User: What is the target, and where does the binder sit?

Expert: The target is YhbY, a bacterial RNA-binding protein involved in ribosome assembly. The site spans a helical stretch rich in lysine, arginine and histidine, together with nearby loops and a strand offering hydrophobic side chains and exposed backbone.

User: Here is the target: MRSLTGKQKRHLRGLGHHLNPVVQMGQKGTSEPLVLKVRHELRAHELIKIRVSSDCKASAKEAGAALAEQCDAQLVQVIGRMVLLYRGRTTDPEIELP

And the starting design, a 91-residue minibinder: MDEMEKKLGELVKKKSAEELIEIIENSKDDDIAVALFYEMISDAFNRGDEERLKKIKEWVQSEEFKKVVERSSKEVQKDFGYLVHEVFGIQ

A model of the two together, with the target as the first chain:
């Protein structure tokens, strides 16, 4: 999967601004059940927000990068404990990128 | 990783808030300005750098920042607004 351009990332950040987190990463960080849940949500919505619990040892940036890698997704934004991930569907894409 | 994004992240770690603000205020490319803004604000917020956050918060409410936003394209104006709101809750 190719990297997003800066313009594409900013477009996705705008779409994500109003999203509520649909997944929370707990103290254990990335686990197989979490990865499966995130993959499911990405197929359903392409762009999702994840909250990294404050008691997670990894930083939100580290956790977000690891989760993006494991889910074959792009890390779009990390602000505070909120992580925005994107994985466009090749079939029936919902989000049009600039 | 975007090479520009990597360079901007390195710059944020080397420069003071005042230096980064000056770079953004003098930028002729609004895409680079907002990209540097993202790197600066997210880095400060995520590290809990309260002194830098205070300086940025004062700056985003200044006339100088308003001029940066106003000369930008409408899409970039929105990007600035979303970032300010995400970090400071300011409309």
């Amino acid at each position: 999967m190719r990297s997003l351009t800066g313009k594409q990332k900013r477009h996705l950040r705008g779409l994500g601004h109003h999203l509520n987190p649909v997944v929370q990463m707990g103290q254990k960080g990335t686990s197989e059940p979490l990865v499966l849940k995130v993959r499911h949500e990405l197929r359903a919505h392409e762009l999702i927000k994840i909250r990294v619990s404050s008691d997670c040892k990894a930083s939100a940036k580290e956790a977000g990068a690891a989760l993006a890698e494991q889910c074959d997704a792009q890390l779009v934004q990390v602000i505070g404990r909120m992580v925005l991930l994107y994985r466009g569907r090749t079939t029936d894409p919902e989000i049009e990128l600039p | 990783m975007d090479e520009m994004e990597k360079k901007l992240g390195e710059l944020v770690k080397k420069k003071s808030a005042e230096e980064l603000i000056e770079i953004i205020e003098n930028s002729k490319d609004d895409d680079i300005a907002v990209a540097l803004f993202y790197e600066m604000i997210s880095d400060a917020f995520n590290r809990g750098d309260e002194e830098r956050l205070k300086k940025i918060k004062e700056w985003v409410q200044s006339e100088e920042f308003k001029k940066v936003v106003e000369r930008s394209s409408k899409e970039v104006q929105k990007d600035f607004g979303y970032l300010v709101h995400e970090v400071f809750g300011i409309q």

How should I read the comparisons?

Expert: Each variant is made from the best design so far and compared with it. All structures and changes in affinity are computed rather than measured.

User: What happens with aspartate in place of Ala35, in the binder's helix 3?

Expert: It brings a large predicted gain. Alanine makes no lasting contact, whereas aspartate forms salt bridges with target Arg10 and Arg13. Pairing an acid with these arginines probably outweighs the packing lost at binder Val34 and Val87. Asp35 is carried forward.

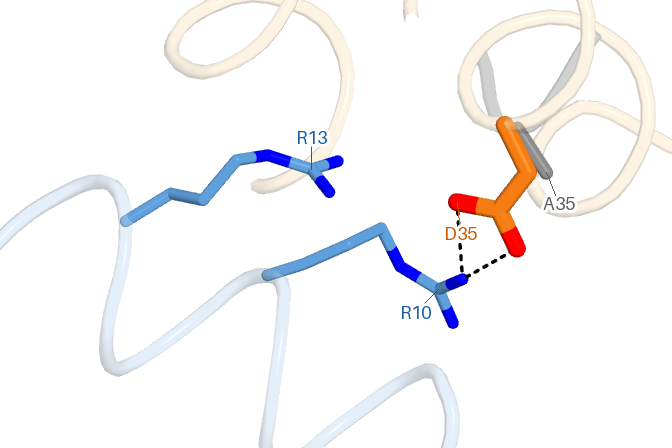
Aspartate in place of Ala35 beside target Arg10 and Arg13, with the old side chain gray, the new one orange and target residues blue. Only one of the repeated predictions is pictured each time, with dashes for its possible hydrogen bonds; some don't hold up in repeat predictions, and the text doesn't count them.

User: And asparagine in place of Asp2, in a loop, with tyrosine in place of Leu83, in helix 6?

Expert: Predicted affinity increases greatly. Unlike the aspartate, Asn2 hydrogen-bonds to the backbone of target Leu4. Where leucine only grazes the target, Tyr83 lies against Arg13 and hydrogen-bonds to it, as suits a ring bearing a hydroxyl. Binder Asp35 loses its bridge to that arginine, and binder Asp79 switches from it to target Arg10. Both mutations are kept, though their contributions cannot be separated.

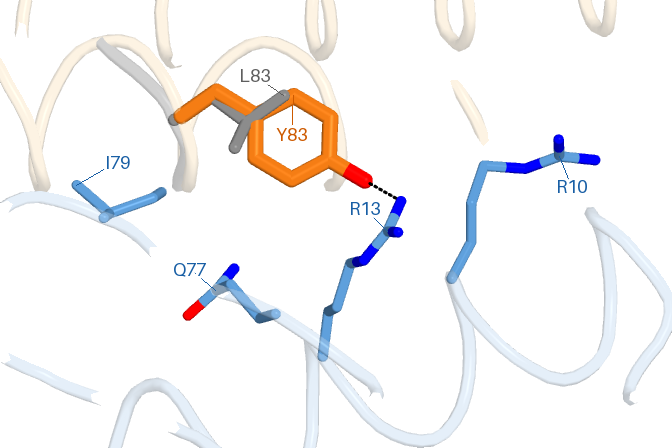
Tyrosine in place of Leu83, with target Arg10, Arg13, Gln77 and Ile79.

User: What about aspartate in place of Tyr38 and phenylalanine in place of Asn46, both in helix 3?

Expert: Predicted binding is greatly reduced, and no reliable pose emerges. Tyr38 otherwise rests against target Arg13, Gln77 and Ile79 and hydrogen-bonds to the Val78 backbone, while Asn46 bonds to the backbone of target Val78 and Gly80. Either mutation could undo this hold on the strand.

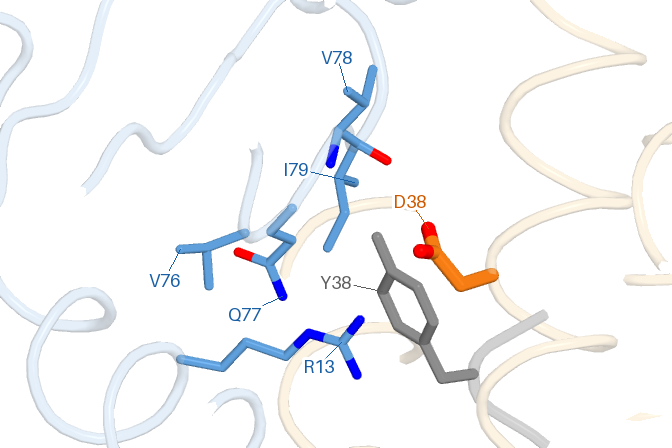
Aspartate in place of Tyr38, with target Arg13 and Val76 through Ile79.

User: How does isoleucine in place of Asp79, in helix 6, fare?

Expert: Predicted binding is essentially unchanged. The salt bridge and packing with target Arg10 give way to a faint touch, and binder Asn2 loses its hydrogen bond. A new bond from binder Tyr82 to target His18 may compensate. Asp79 stays.

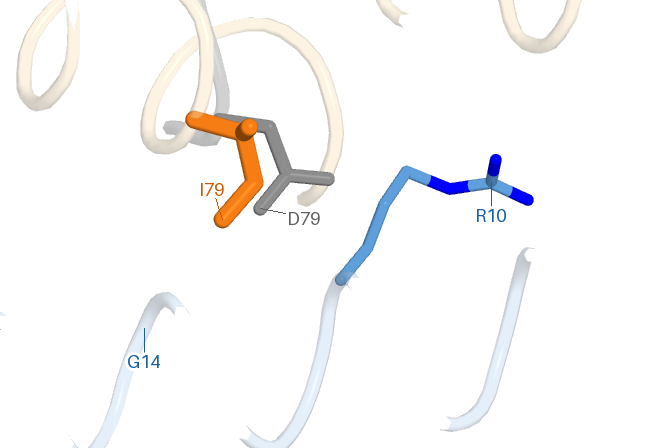
Isoleucine in place of Asp79, with target Arg10 and Gly14.

User: And valine in place of Asn2?

Expert: This is expected to reduce affinity. Valine's side chain cannot hydrogen-bond to target Leu4 and merely brushes Ser3. That is an incomplete explanation, since the previous variant loses the same bond at no net cost.

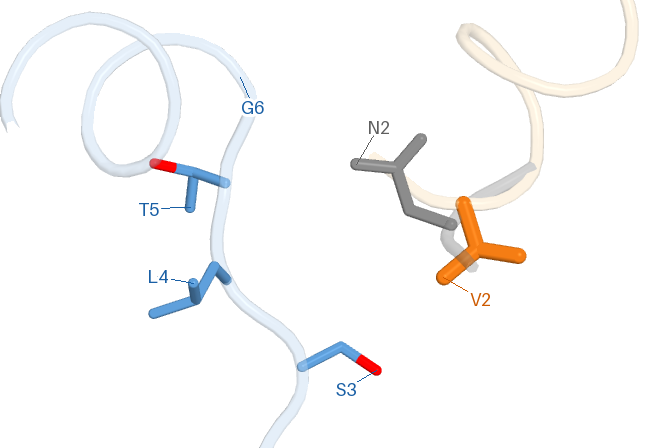
Valine in place of Asn2, with target Ser3 through Gly6.

User: What about alanine in place of Tyr38, with tryptophan in place of Glu86 in helix 6?

Expert: The predicted loss is large, and the binder cannot be placed reliably. Alanine removes the ring lying on the strand. Tryptophan replaces an acid that hydrogen-bonds to target His17 and contacts Ile79, and may be too bulky there. Either could be responsible.

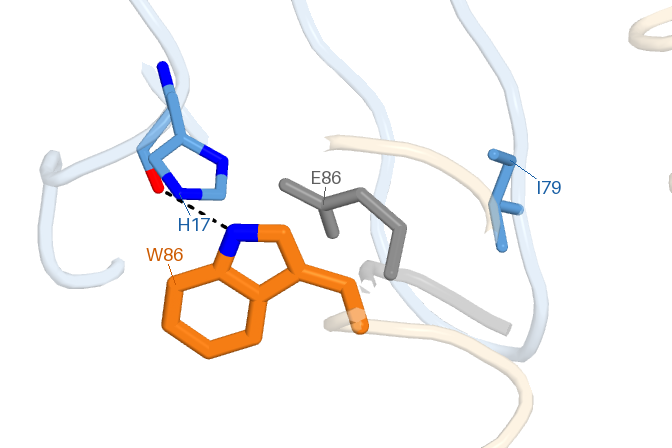
Tryptophan in place of Glu86, with target His17 and Ile79.

User: And serine in place of Asn2, with tyrosine in place of Glu75 in helix 6?

Expert: Predicted affinity decreases sharply. Neither new residue keeps a steady contact, so the bond to target Leu4 and glutamate's slight touch on target Lys7 disappear. Removing an acid near lysine may matter, but these contacts hardly explain so large a drop.

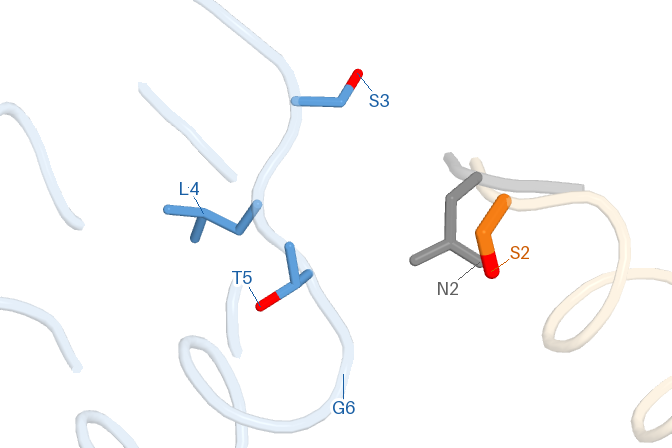
Serine in place of Asn2, with target Ser3 through Gly6.

User: What of aspartate in place of Glu75 and glycine in place of Tyr83?

Expert: The pair is predicted to be very harmful. Aspartate makes no lasting contact, and glycine gives up tyrosine's packing and hydrogen bond with target Arg13. Binder Tyr38 also loses its bond to the strand, although other polar contacts form. Glycine may additionally loosen helix 6.

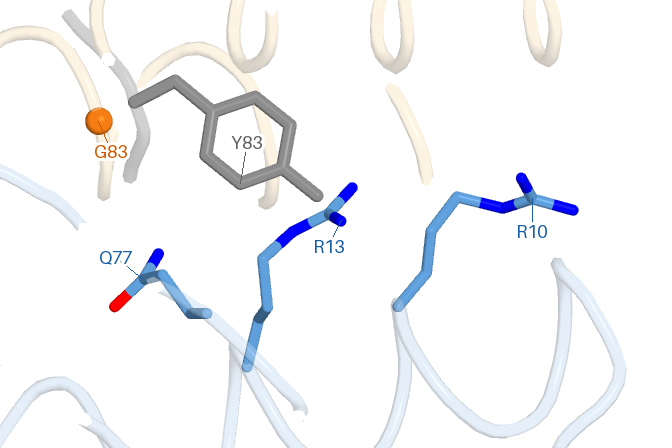
Glycine in place of Tyr83, with target Arg10, Arg13 and Gln77.

User: How about serine in place of Asn2 with histidine in place of Glu5, in helix 1?

Expert: Together they give a large predicted loss. Serine again lacks the bond to target Leu4, and histidine trades a salt bridge with target Lys9 for a glancing contact with Gly6. The binder's N-terminal end probably loses its anchoring.

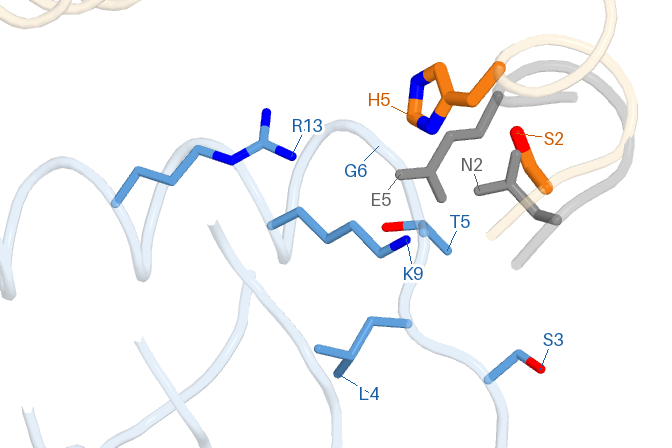
Histidine in place of Glu5 and serine in place of Asn2, with target Ser3 through Gly6, Lys9 and Arg13.

User: And isoleucine in place of Phe45, in helix 3?

Expert: Predicted binding is much reduced. Phenylalanine lies against target Ile79 and Gly80, which isoleucine scarcely reaches, and binder Asn46 loses its bond to target Val78. Hydrophobicity alone seems insufficient without the ring's reach and flat face.

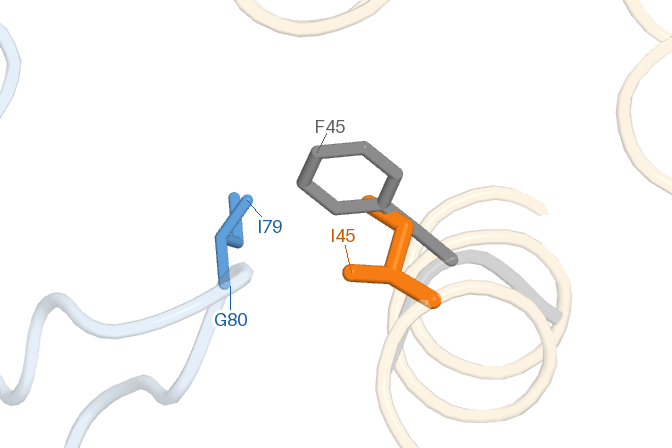
Isoleucine in place of Phe45, with target Ile79 and Gly80.

User: What does tyrosine in place of Asp31, also in helix 3, do?

Expert: It is expected to reduce affinity greatly. Tyrosine still leans on target Arg10 but cannot form aspartate's salt bridge. The binder shifts, and its Phe45 leaves target Ile79, suggesting that the charge pair helps position the whole helix.

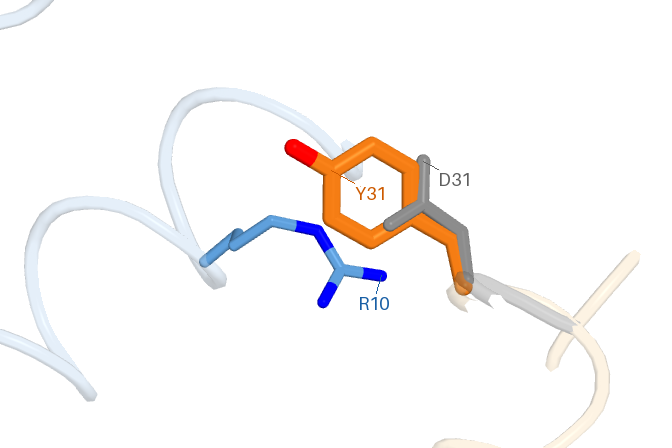
Tyrosine in place of Asp31 beside target Arg10, with the old binder laid onto the new pose.

User: And glutamate in place of Asn46 with aspartate in place of Glu86?

Expert: Predicted affinity decreases steeply. Glu46 exchanges the backbone bonds to target Val78 and Gly80 for contacts with Ser59 and Lys61. The shorter Asp86 keeps target His17 but loses Ile79. Both the missing amide and the reduced reach could contribute.

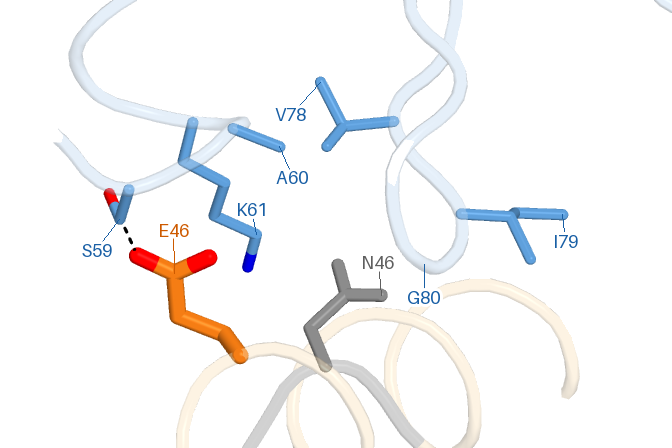
Glutamate in place of Asn46, with target Ser59 through Lys61 and Val78 through Gly80.

User: What about lysine in place of Asp35 and glutamate in place of Asp79?

Expert: This variant shows a large predicted loss and has no dependable pose. Both aspartates pair with target Arg10. Lysine plausibly repels that arginine, though the longer glutamate may also fit poorly.

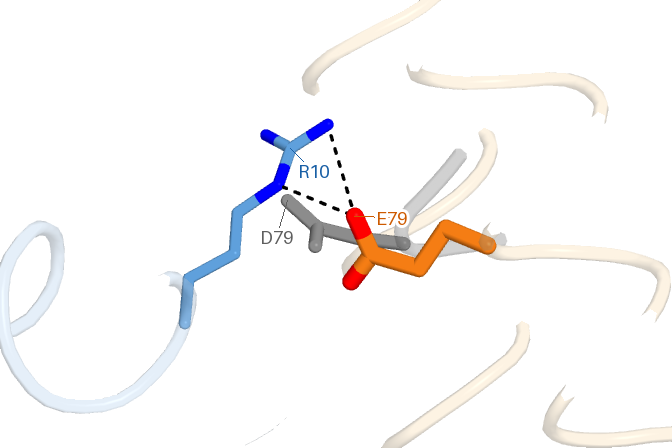
Glutamate in place of Asp79, with target Arg10.

User: And glycine in place of Asp79?

Expert: It is predicted to be very harmful, leaving the binder's placement uncertain. Losing the bridge to target Arg10 seems insufficient as a reason, because isoleucine is tolerated here. More likely, glycine destabilizes the helix or leaves a gap.

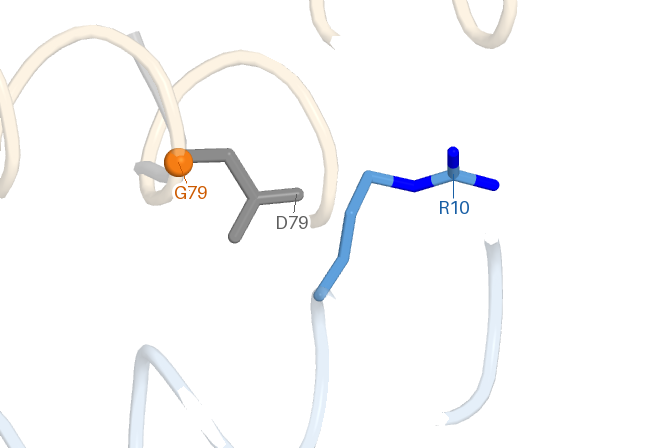
Glycine in place of Asp79, with target Arg10.

User: How does tyrosine in place of Phe45 fare?

Expert: It is predicted to be harmless, with no clear gain. Tyrosine covers target Ile79 and Gly80 as phenylalanine does, which suggests that the ring is what counts. Phe45 stays.

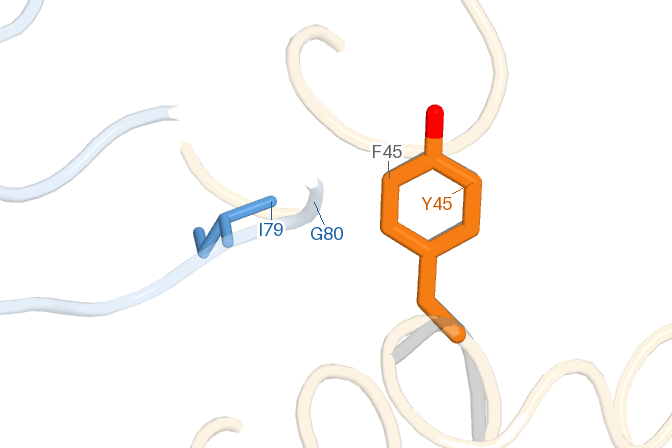
Tyrosine in place of Phe45, with target Ile79 and Gly80.

User: And glutamate in place of Asp31, with alanine in place of Val87 in helix 6?

Expert: The pair is expected to enhance affinity. Glutamate preserves the salt bridge and packing with target Arg10, while alanine, like valine, only skims target Ile79. Binder Ser42 gains a bond to the target's Val78 backbone as Asn46 leaves it for target Ser59 and Lys61, and binder Asn2 loses its bond. This rearrangement may help, but neither mutation can be credited alone. Both are carried forward.

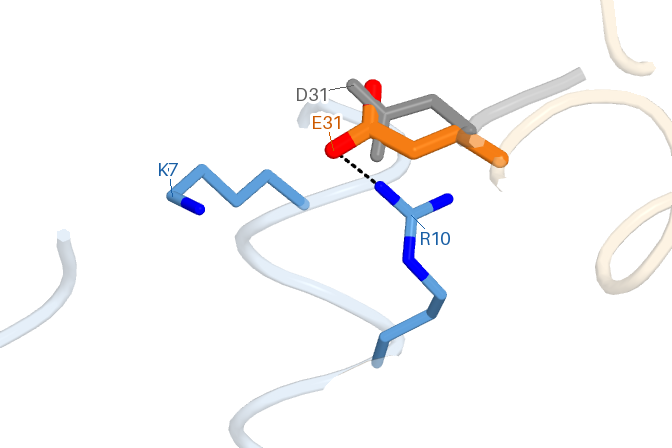
Glutamate in place of Asp31, with target Lys7 and Arg10.

User: What about aspartate in place of Tyr38 by itself?

Expert: Predicted binding is greatly reduced, with no trustworthy pose. A short, charged side chain presumably cannot replace tyrosine's packing against target Arg13, Gln77 and Ile79 or reach the Val78 backbone. Tyr38 stays.

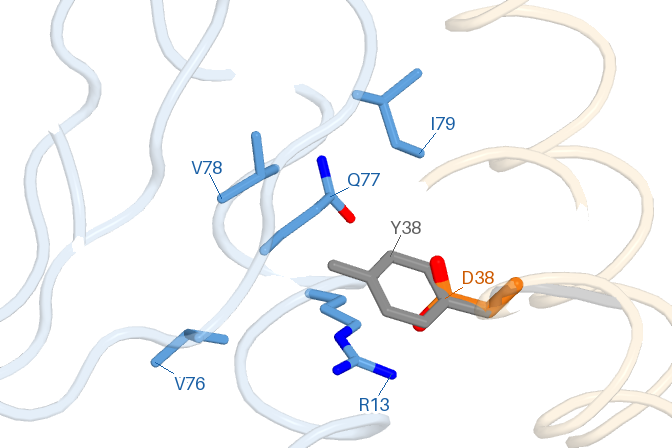
Aspartate in place of Tyr38, laid onto the earlier design's pose, with target Arg13 and Val76 through Ile79.

User: Which design is best overall?

Expert: It is the one carrying Asn2, Glu31, Asp35, Tyr83 and Ala87: MNEMEKKLGELVKKKSAEELIEIIENSKDDEIAVDLFYEMISDAFNRGDEERLKKIKEWVQSEEFKKVVERSSKEVQKDFGYYVHEAFGIQ

Its predicted binding is greatly improved over the start, and its interface is modelled with confidence.

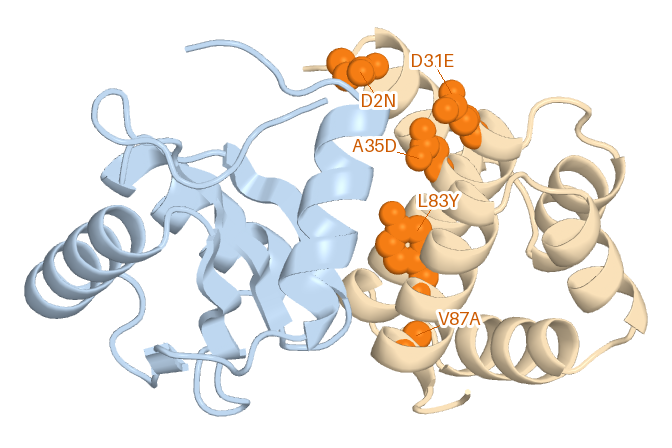
The final complex, with the target pale blue, the binder pale orange and side chains differing from the start as orange spheres.

User: So what does this target want from a binder?

Expert: The predictions favor acids facing the basic helix, particularly at binder positions 31 and 35 around target Arg10, where binder Asp79 joins them but can give way to isoleucine. In the final model, binder Glu5, Glu75 and Glu86 also pair with target Lys9, Lys7 and Lys49, respectively.

They also favor aromatic rings on the binder: Tyr38 against the strand, Tyr83 on target Arg13, and phenylalanine or tyrosine at 45 over target Ile79 and Gly80. Binder Tyr82, His85 and Glu86 surround target His17, and asparagine is preferred at binder positions 2 and 46, though the evidence at 46 comes only from paired mutations.

They disfavor removing the rings at 38, 45 or 83, losing the acid at 31, and putting glycine in helix 6. A positive charge facing target Arg10 is probably best avoided too.